Antibody Fv design against a helix-turn-helix protein

The target was a helix-turn-helix domain-containing protein from Actinomycetes, possibly a single domain of it.

Target sequence: MSEAADRNPRVRLTSSSETGRAALATTDAAYYIGLAPATLKKWRVTGDGPPYVKIGTRIVYLVEDLHAWLLAHRIK

Starting Fv, with heavy chain (HC) and light chain (LC) each numbered sequentially: VH: QVQLQQSGPELVRPGVSVKISCKGSGYNFDISLMHWVKQSHAKSLEWIGVFLILRSKPNYNQKFKGRATMTVDKSSSTAYMELARLTSEDSAIYYCARLNMESLLEVGLSYWGQGTSVTVSS VL: DIVLTQSPASLAVSLGQRATISCRASESVNEDGDDLLNWFQQKPGQPPKLLISAASTLASGVPARFIGSGSGTDFSLNIHPVEEDDTAMYFCQQSLEYPYTFGGGTKLEIK

The two are predicted to dock like this:
Amino acid sequence: MSEAADRNPRVRLTSSSETGRAALATTDAAYYIGLAPATLKKWRVTGDGPPYVKIGTRIVYLVEDLHAWLLAHRIK
Amino acid sequence: QVQLQQSGPELVRPGVSVKISCKGSGYNFDISLMHWVKQSHAKSLEWIGVFLILRSKPNYNQKFKGRATMTVDKSSSTAYMELARLTSEDSAIYYCARLNMESLLEVGLSYWGQGTSVTVSS
Amino acid sequence: DIVLTQSPASLAVSLGQRATISCRASESVNEDGDDLLNWFQQKPGQPPKLLISAASTLASGVPARFIGSGSGTDFSLNIHPVEEDDTAMYFCQQSLEYPYTFGGGTKLEIK
């Protein structure tokens, strides 16, 4: 469990050992959903894109949120 | 326990291919990423690429594109990296590596295979 | 590609003293306050071991005497006090963009 998560009000608390929640930093997250990292960076500023977690200065994306975001934005 | 178990050492002639395996256990292999890294003479480290297992999608370092081929077998939780047209400069230790995806603080290459030594003899 | 330059290439430090290893990136590895620069330790015959992620975050099980600092393009790894077990190669690595790139390594010896 992350000690930093308890101190940052924007950070979701997690128990990685029990839930198996997977997280990726921006470049890997962008690759995971098939987008450029600059797109995710832009969307953090504009308020678009998948949810992310900020722990101090660290920015990560939960894989479950990336999957949900992809499903919600599926284009036929 | 997350474990990455690689195939054993290879001694090969120039011009042939080698295919290295990396079996992942103790985590959800199918939704993860597998990285591959080359180390020459136990010092110089070079990123070969990353494989997105969910979509069977590789991303190669341009230096290795056309010679390296990354694949997976989801049913056995095993990733493969094949390097073709080997020369003596390809003699190195090859690692598979996985990001720590279970910690929000420590998001880096925390899990490494034991390494596969490839020797290309002239 | 982001080039990482480490200095020195090798250093010898007396037991209990401070070792400082420098890593300089050819362009900033900072993204919205997140410095995507990692440090690895590698002992002979072993794979690299993550010491520090994101410039200053200590990896699990790594002693607090390993201290990462810096931002943007200039980073350092400090080891204080240096112990015999610290004899190893040290590499910086950036994860801001693909391809991931590594520094050339710094050999630390305890004299």
């Amino acid at each position: 469990m992350s000690e930093a998560a308890d101190r940052n009000p924007r950070v979701r608390l997690t128990s990685s050992s029990e839930t198996g929640r997977a997280a990726l930093a921006t470049t890997d997250a962008a690759y995971y959903i098939g987008l450029a990292p600059a797109t995710l960076k832009k969307w953090r500023v504009t308020g678009d894109g998948p949810p992310y977690v900020k722990i101090g200065t660290r920015i990560v994306y939960l894989v479950e949120d990336l999957h949900a975001w992809l499903l919600a934005h599926r284009i036929k | 326990q997350v474990q990455l178990q690689q195939s054993g050492p290879e001694l090969v002639r120039p011009g042939v291919s080698v295919k290295i395996s990396c079996k992942g256990s103790g985590y959800n292999f199918d939704i993860s990423l597998m990285h591959w890294v080359k180390q020459s003479h136990a010092k110089s480290l070079e990123w070969i690429g990353v494989f997105l297992i969910l979509r069977s999608k590789p991303n190669y370092n341009q230096k290795f594109k056309g010679r390296a081929t990354m694949t997976v077998d989801k049913s056995s939780s095993t990733a493969y990296m094949e390097l073709a047209r080997l020369t003596s400069e390809d003699s190195a230790i090859y690692y598979c590596a996985r990001l720590n995806m279970e910690s929000l603080l420590e998001v880096g290459l925390s899990y490494w295979g034991q390494g596969t030594s490839v020797t290309v003899s002239s | 590609d982001i080039v990482l330059t480490q200095s020195p290439a090798s250093l010898a430090v007396s037991l209990g003293q401070r070792a400082t290893i420098s890593c300089r990136a050819s362009e900033s590895v900072n993204e919205d306050g997140d410095d995507l620069l990692n440090w690895f330790q590698q002992k002979p015959g072993q794979p690299p071991k993550l010491l520090i992620s994101a410039a200053s975050t200590l990896a699990s099980g790594v002693p607090a005497r390993f201290i990462g600092s810096g931002s943007g393009t200039d980073f350092s790894l400090n080891i204080h006090p240096v112990e015999e077990d610290d004899t190893a190669m040290y590499f910086c690595q950036q994860s801001l963009e693909y391809p991931y790139t590594f520094g050339g390594g710094t050999k630390l010896e305890i004299k």

All structures and outcomes below came from computation, and none was measured.

Step 1 was LC D32G, in CDR-L1 of the starting design, the initial reference. The aspartate lay against target Lys41 and formed a salt bridge with Arg44. The variant ranked about level, and the reference stayed. The glycine only grazed target Thr57 and Ile59, but LC Glu31 and LC Thr57 gained hydrogen bonds to target Thr26 and Arg58, respectively, which may have offset the loss.

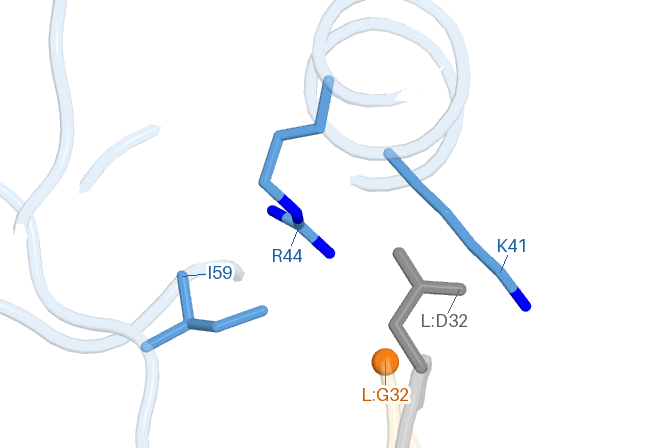
LC D32G near target Lys41, Arg44 and Ile59, with the old side chain gray, the new one orange and target residues blue. Each close-up shows one of several predicted models, with close polar atoms joined by dashes; the text counts only contacts that most of the models share.

Step 2, HC L54M, replaced a CDR-H2 leucine resting on target Tyr32. The ranking hardly moved, so leucine remained. Methionine brushed Tyr32 and His67, its flexible chain apparently offering no better fit.

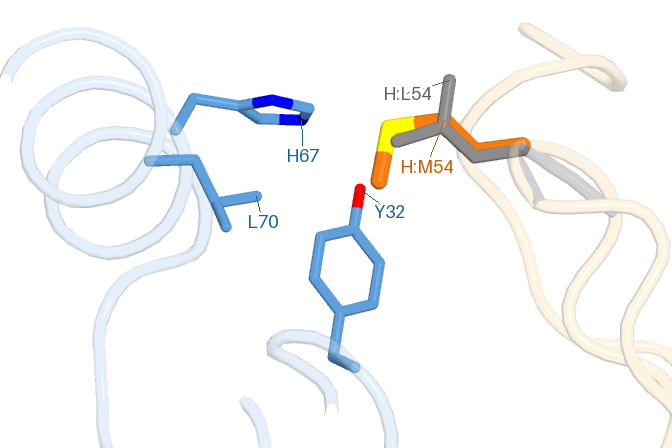
HC L54M near target Tyr32, His67 and Leu70, with the old binder laid onto the new pose.

Step 3 combined HC R55S with LC G33F/Y98R. HC Arg55 hydrogen-bonded to the backbone of target Tyr32, and LC Gly33 skimmed Thr57. LC Tyr98, in CDR-L3, lay against target Thr27 and Tyr31 and hydrogen-bonded to Asp28. The combination ranked worse and was dropped. It could not be placed reliably on the target, and no single replacement could be blamed.

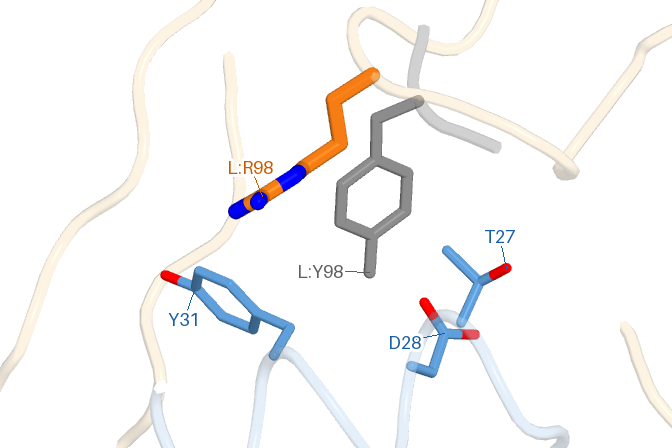
LC Y98R with target Thr27, Asp28 and Tyr31.

Step 4 was LC D34Y. This CDR-L1 aspartate touched target Thr57, paired with Arg58 and hydrogen-bonded to the Ile59 backbone. Tyrosine ranked worse and was not kept. The pose was uncertain, but a bulky neutral ring probably suited this positively charged strand less well than a small carboxylate.

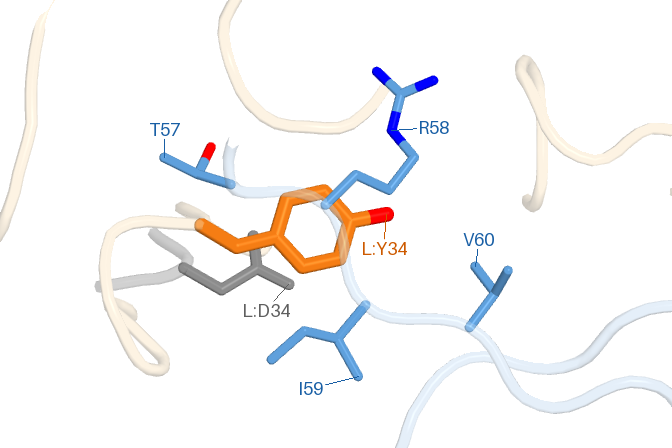
LC D34Y with target Thr57, Arg58, Ile59 and Val60.

Step 5, LC E31D, shortened a CDR-L1 side chain that touched target Thr26 and Lys41 and formed a salt bridge with Arg44. It ranked far better and became the reference. Aspartate kept the salt bridge and hydrogen-bonded to Thr26. The shorter acid may have held both partners with less loss of flexibility. The hydrogen bond alone seemed an incomplete explanation, since glutamate had made one in step 1 without a net gain.

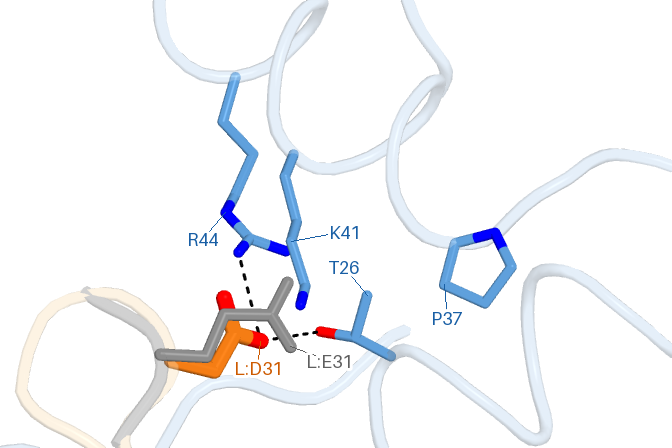
LC E31D with target Thr26, Pro37, Lys41 and Arg44.

Step 6 was HC L33S, at a CDR-H1 leucine seated against target Leu24 and Tyr31. This design ranked far worse and was discarded. No dependable pose emerged. A small polar serine probably left that hydrophobic surface poorly covered.

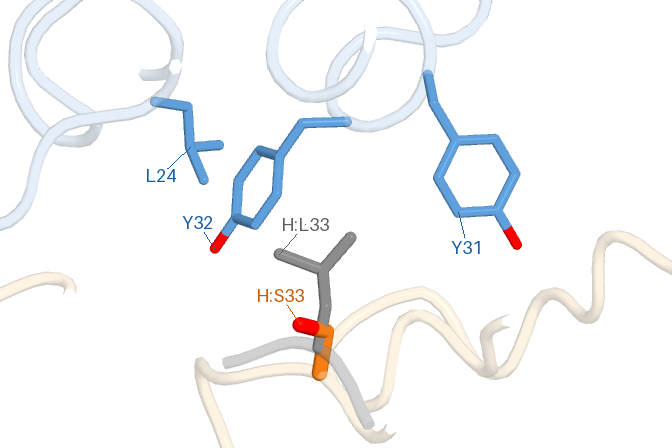
HC L33S near target Leu24, Tyr31 and Tyr32, with the variant laid onto the earlier design's pose.

Step 7, HC V50A, trimmed a CDR-H2 valine in contact with target Tyr31. It ranked worse, and valine stayed. Alanine made a backbone hydrogen bond to Tyr31, which apparently did not make up for the reduced nonpolar bulk.

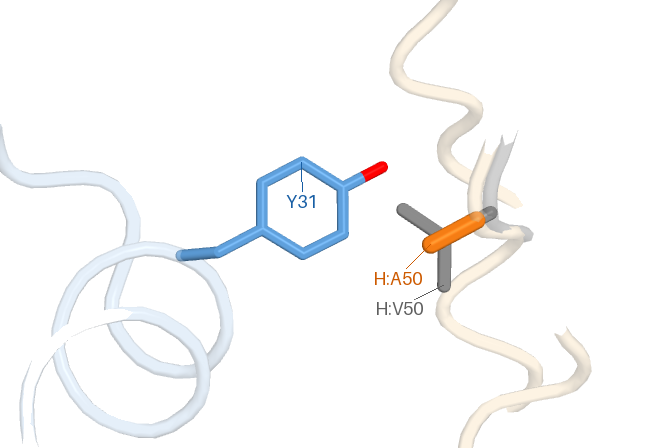
HC V50A with target Tyr31.

Step 8 was LC S60A, at a CDR-L2 serine with no persistent target contact. The ranking was essentially unchanged, and the replacement was not adopted. Alanine also stayed clear of the target, so the position probably mattered little.

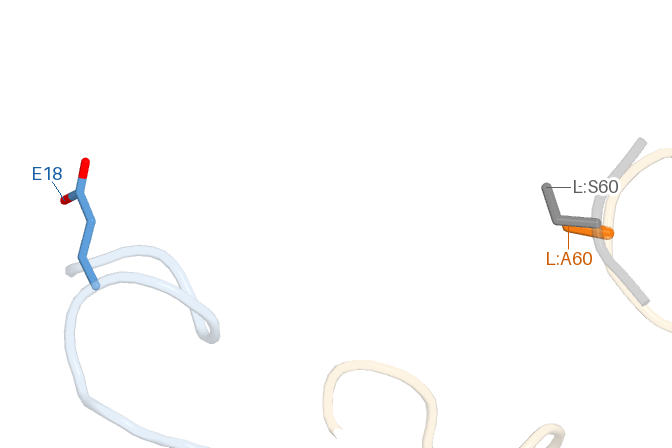
LC S60A with target Glu18.

Step 9 joined HC I31E/L54F with LC L96E. HC Ile31, in CDR-H1, made a backbone hydrogen bond to target Tyr32, and HC Leu54 leaned on the same tyrosine. LC Leu96, in CDR-L3, made a backbone hydrogen bond to target Thr27. Together they ranked far better, and all three entered the reference. HC Glu31 only grazed target Tyr32, Val63 and His67, while HC Phe54 lay against both Tyr32 and His67. LC Glu96 kept the backbone bond and added a salt bridge with target Lys41. The wider aromatic contact and the new charge pair were both plausible contributors, but neither was isolated.

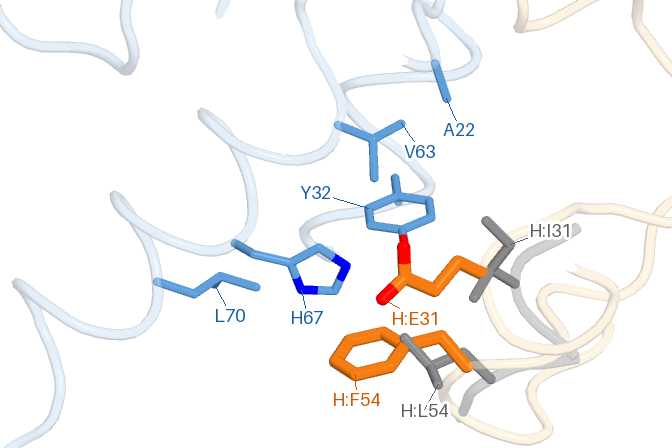
HC I31E/L54F with target Ala22, Tyr32, Val63, His67 and Leu70.

Step 10 was HC F54I/N100S/L104F. HC Phe54 spanned target Tyr32 and His67. In CDR-H3, HC Asn100 had no lasting contact and HC Leu104 touched target Ile55. The set ranked worse and was left behind. HC Phe104 reached target Leu13 and Leu62 as well as Ile55, and HC Ser100 brushed Ala23, but HC Ile54 held only Tyr32. Losing His67 may have outweighed the added contacts, though the effects could not be separated.

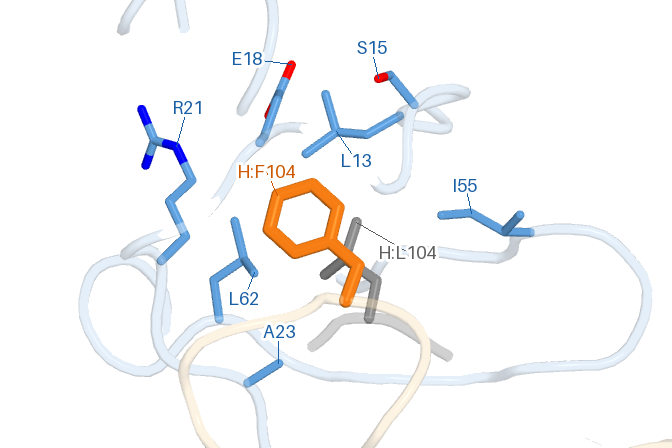
HC L104F with target Leu13, Ser15, Glu18, Arg21, Ala23, Ile55 and Leu62.

Step 11, HC N59W, replaced a CDR-H2 asparagine that touched target Tyr31 and made a backbone hydrogen bond to it. Tryptophan ranked better and was carried into the reference. It lay against Tyr31 without the hydrogen bond, and nearby contacts shifted. HC Leu33 moved from target Tyr31 to Tyr32, HC Val50 left Tyr31, and HC Leu52 left Tyr32. HC Phe54 reached target Leu70, and HC Glu31 settled against His67. The broad indole probably covered Tyr31 better, and the reseating may have helped too.

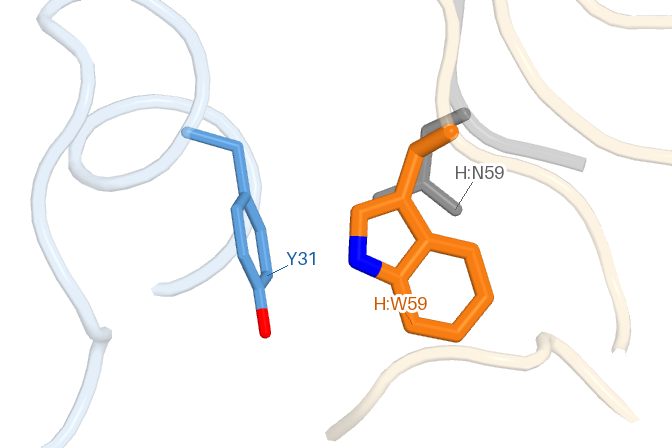
HC N59W with target Tyr31.

Step 12 was LC A54D, at a CDR-L2 alanine beside target Arg58. It ranked neither better nor worse, so alanine was retained. The new aspartate formed a salt bridge with Arg58, but LC Asp34 lost its own. The arginine seemed merely to have swapped partners, and new hydrogen bonds from LC Ser53 and LC Asp32 brought no net benefit.

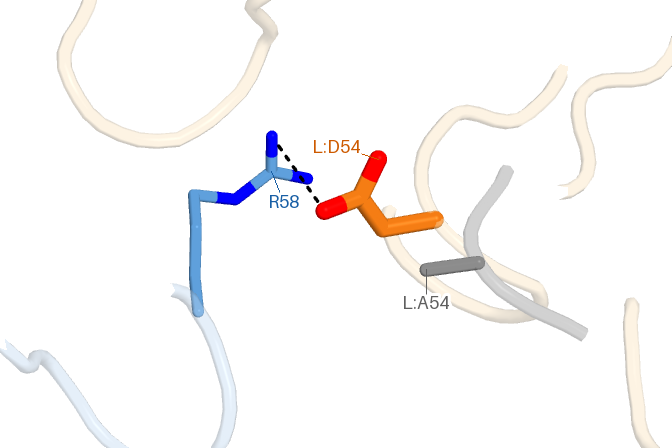
LC A54D with target Arg58.

Step 13 combined HC F54L/L99Y with LC Y98H. HC Phe54 covered target Tyr32, His67 and Leu70, and HC Leu99, in CDR-H3, touched Asp28. LC Tyr98 contacted target Thr27 and Tyr31 and hydrogen-bonded to Asp28. The result ranked far worse, leaving the reference in place. LC His98 preserved those interactions, but HC Leu54 only skimmed target Tyr32, and HC Tyr99 sat loosely near Ala23, Leu24 and Asp28. Poorer heavy-chain packing was a likely cause, although the histidine could not be cleared.

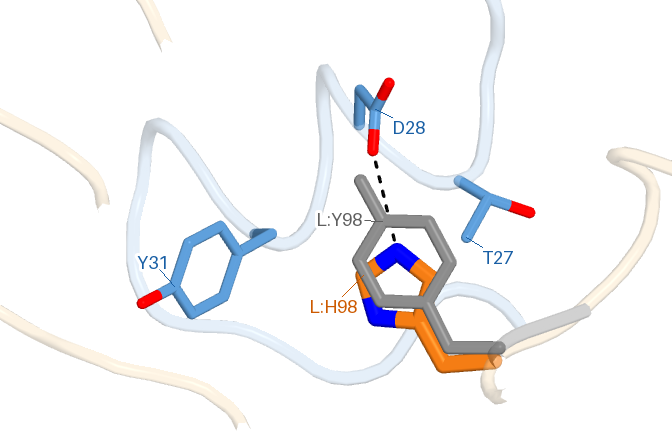
LC Y98H with target Thr27, Asp28 and Tyr31.

Step 14, LC Y98G, removed the side chain that met target Thr27, Asp28 and Tyr31. It ranked far worse and was rejected. Glycine scarcely reached Thr27 and Tyr31 and had no bond to Asp28. HC Arg55 also lost its hydrogen bonds to the backbone of target Tyr31 and Tyr32. The tyrosine therefore appeared to steady the binder along this helix, beyond supplying its own contacts.

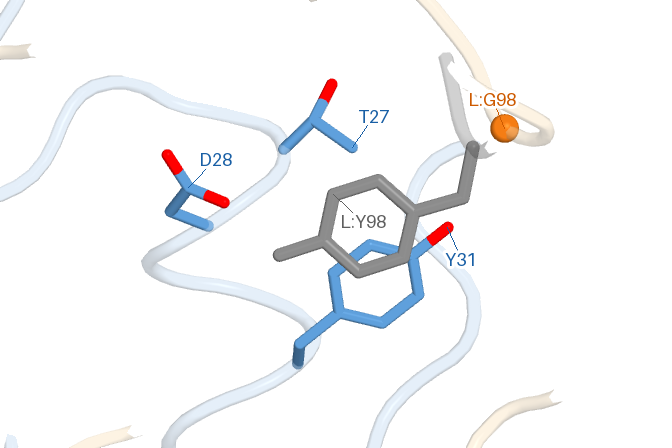
LC Y98G with target Thr27, Asp28 and Tyr31.

Step 15 was HC E31R/W59N/L105G. HC Glu31 rested on target His67, and HC Trp59 on Tyr31. HC Leu105, in CDR-H3, touched target Ile55 and made a backbone hydrogen bond to Arg58. The variant ranked worse and went no further. HC Arg31 contacted target Val63 and His67, HC Asn59 regained its earlier interactions, and HC Gly105 kept the backbone bond but lost Ile55. Undoing step 11 probably cost something, and the missing leucine may have added to that.

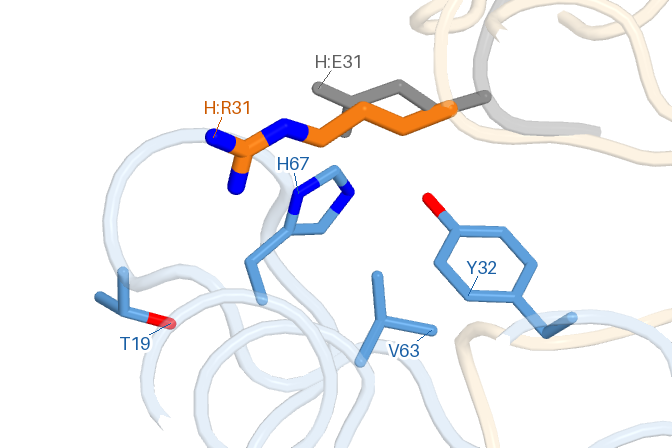
HC E31R with target Thr19, Tyr32, Val63 and His67.

Step 16, LC G33S, added a side chain where the CDR-L1 glycine lightly touched target Thr57. Serine ranked worse, so glycine stayed. The serine met target Ile59, but LC Asp31 lost its Thr26 hydrogen bond and Lys41 contact while gaining a backbone bond to Arg44. HC Val107 also left target Leu24. Glycine may have allowed a loop shape that positioned the neighboring acids well.

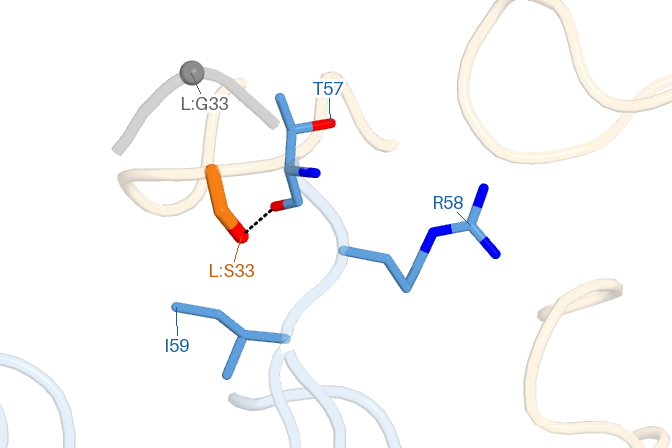
LC G33S with target Thr57, Arg58 and Ile59.

Step 17 was LC L36I, at a CDR-L1 leucine marginally in contact with target Ala25 and Arg58. It ranked much like the reference and was not taken up. Isoleucine made no consistent contact, suggesting that the leucine's light touch contributed little.

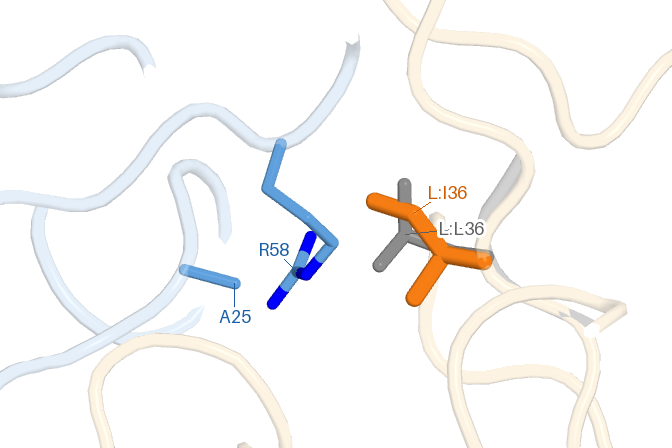
LC L36I with target Ala25 and Arg58.

The best design was the reference from step 11, carrying HC I31E/L54F/N59W and LC E31D/L96E. It ranked far better than the start, and its interface was predicted with confidence.

Final Fv sequence: VH: QVQLQQSGPELVRPGVSVKISCKGSGYNFDESLMHWVKQSHAKSLEWIGVFLIFRSKPWYNQKFKGRATMTVDKSSSTAYMELARLTSEDSAIYYCARLNMESLLEVGLSYWGQGTSVTVSS VL: DIVLTQSPASLAVSLGQRATISCRASESVNDDGDDLLNWFQQKPGQPPKLLISAASTLASGVPARFIGSGSGTDFSLNIHPVEEDDTAMYFCQQSEEYPYTFGGGTKLEIK

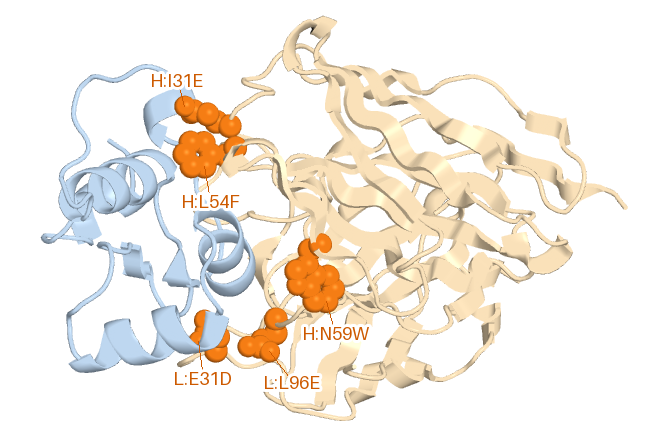
The final complex, with the target pale blue, the binder pale orange and side chains that differ from the start as orange spheres.

The predictions favored large nonpolar side chains around target Leu24, Tyr31 and Tyr32: leucine at HC 33, tryptophan at HC 59 and, with evidence only from combined replacements, phenylalanine at HC 54 reaching His67 and Leu70. On the same target helix, they favored tyrosine at LC 98 for its ring contact and its hydrogen bond to Asp28. HC Arg55 along that helix and HC Leu104 and Leu105 against target Ile55 were also part of the modeled interface, but were never changed alone.

The target's basic residues were best met by well-placed acids: aspartate at LC 31 for Arg44, aspartate at LC 34 for Arg58 and, less certainly, glutamate at LC 96 for Lys41. The predictions argued against shrinking HC Leu33, HC Val50 or LC Tyr98, putting a bulky neutral ring at LC 34, or giving LC Gly33 a side chain. An extra acid that only took Arg58 from its existing partner offered no predicted gain.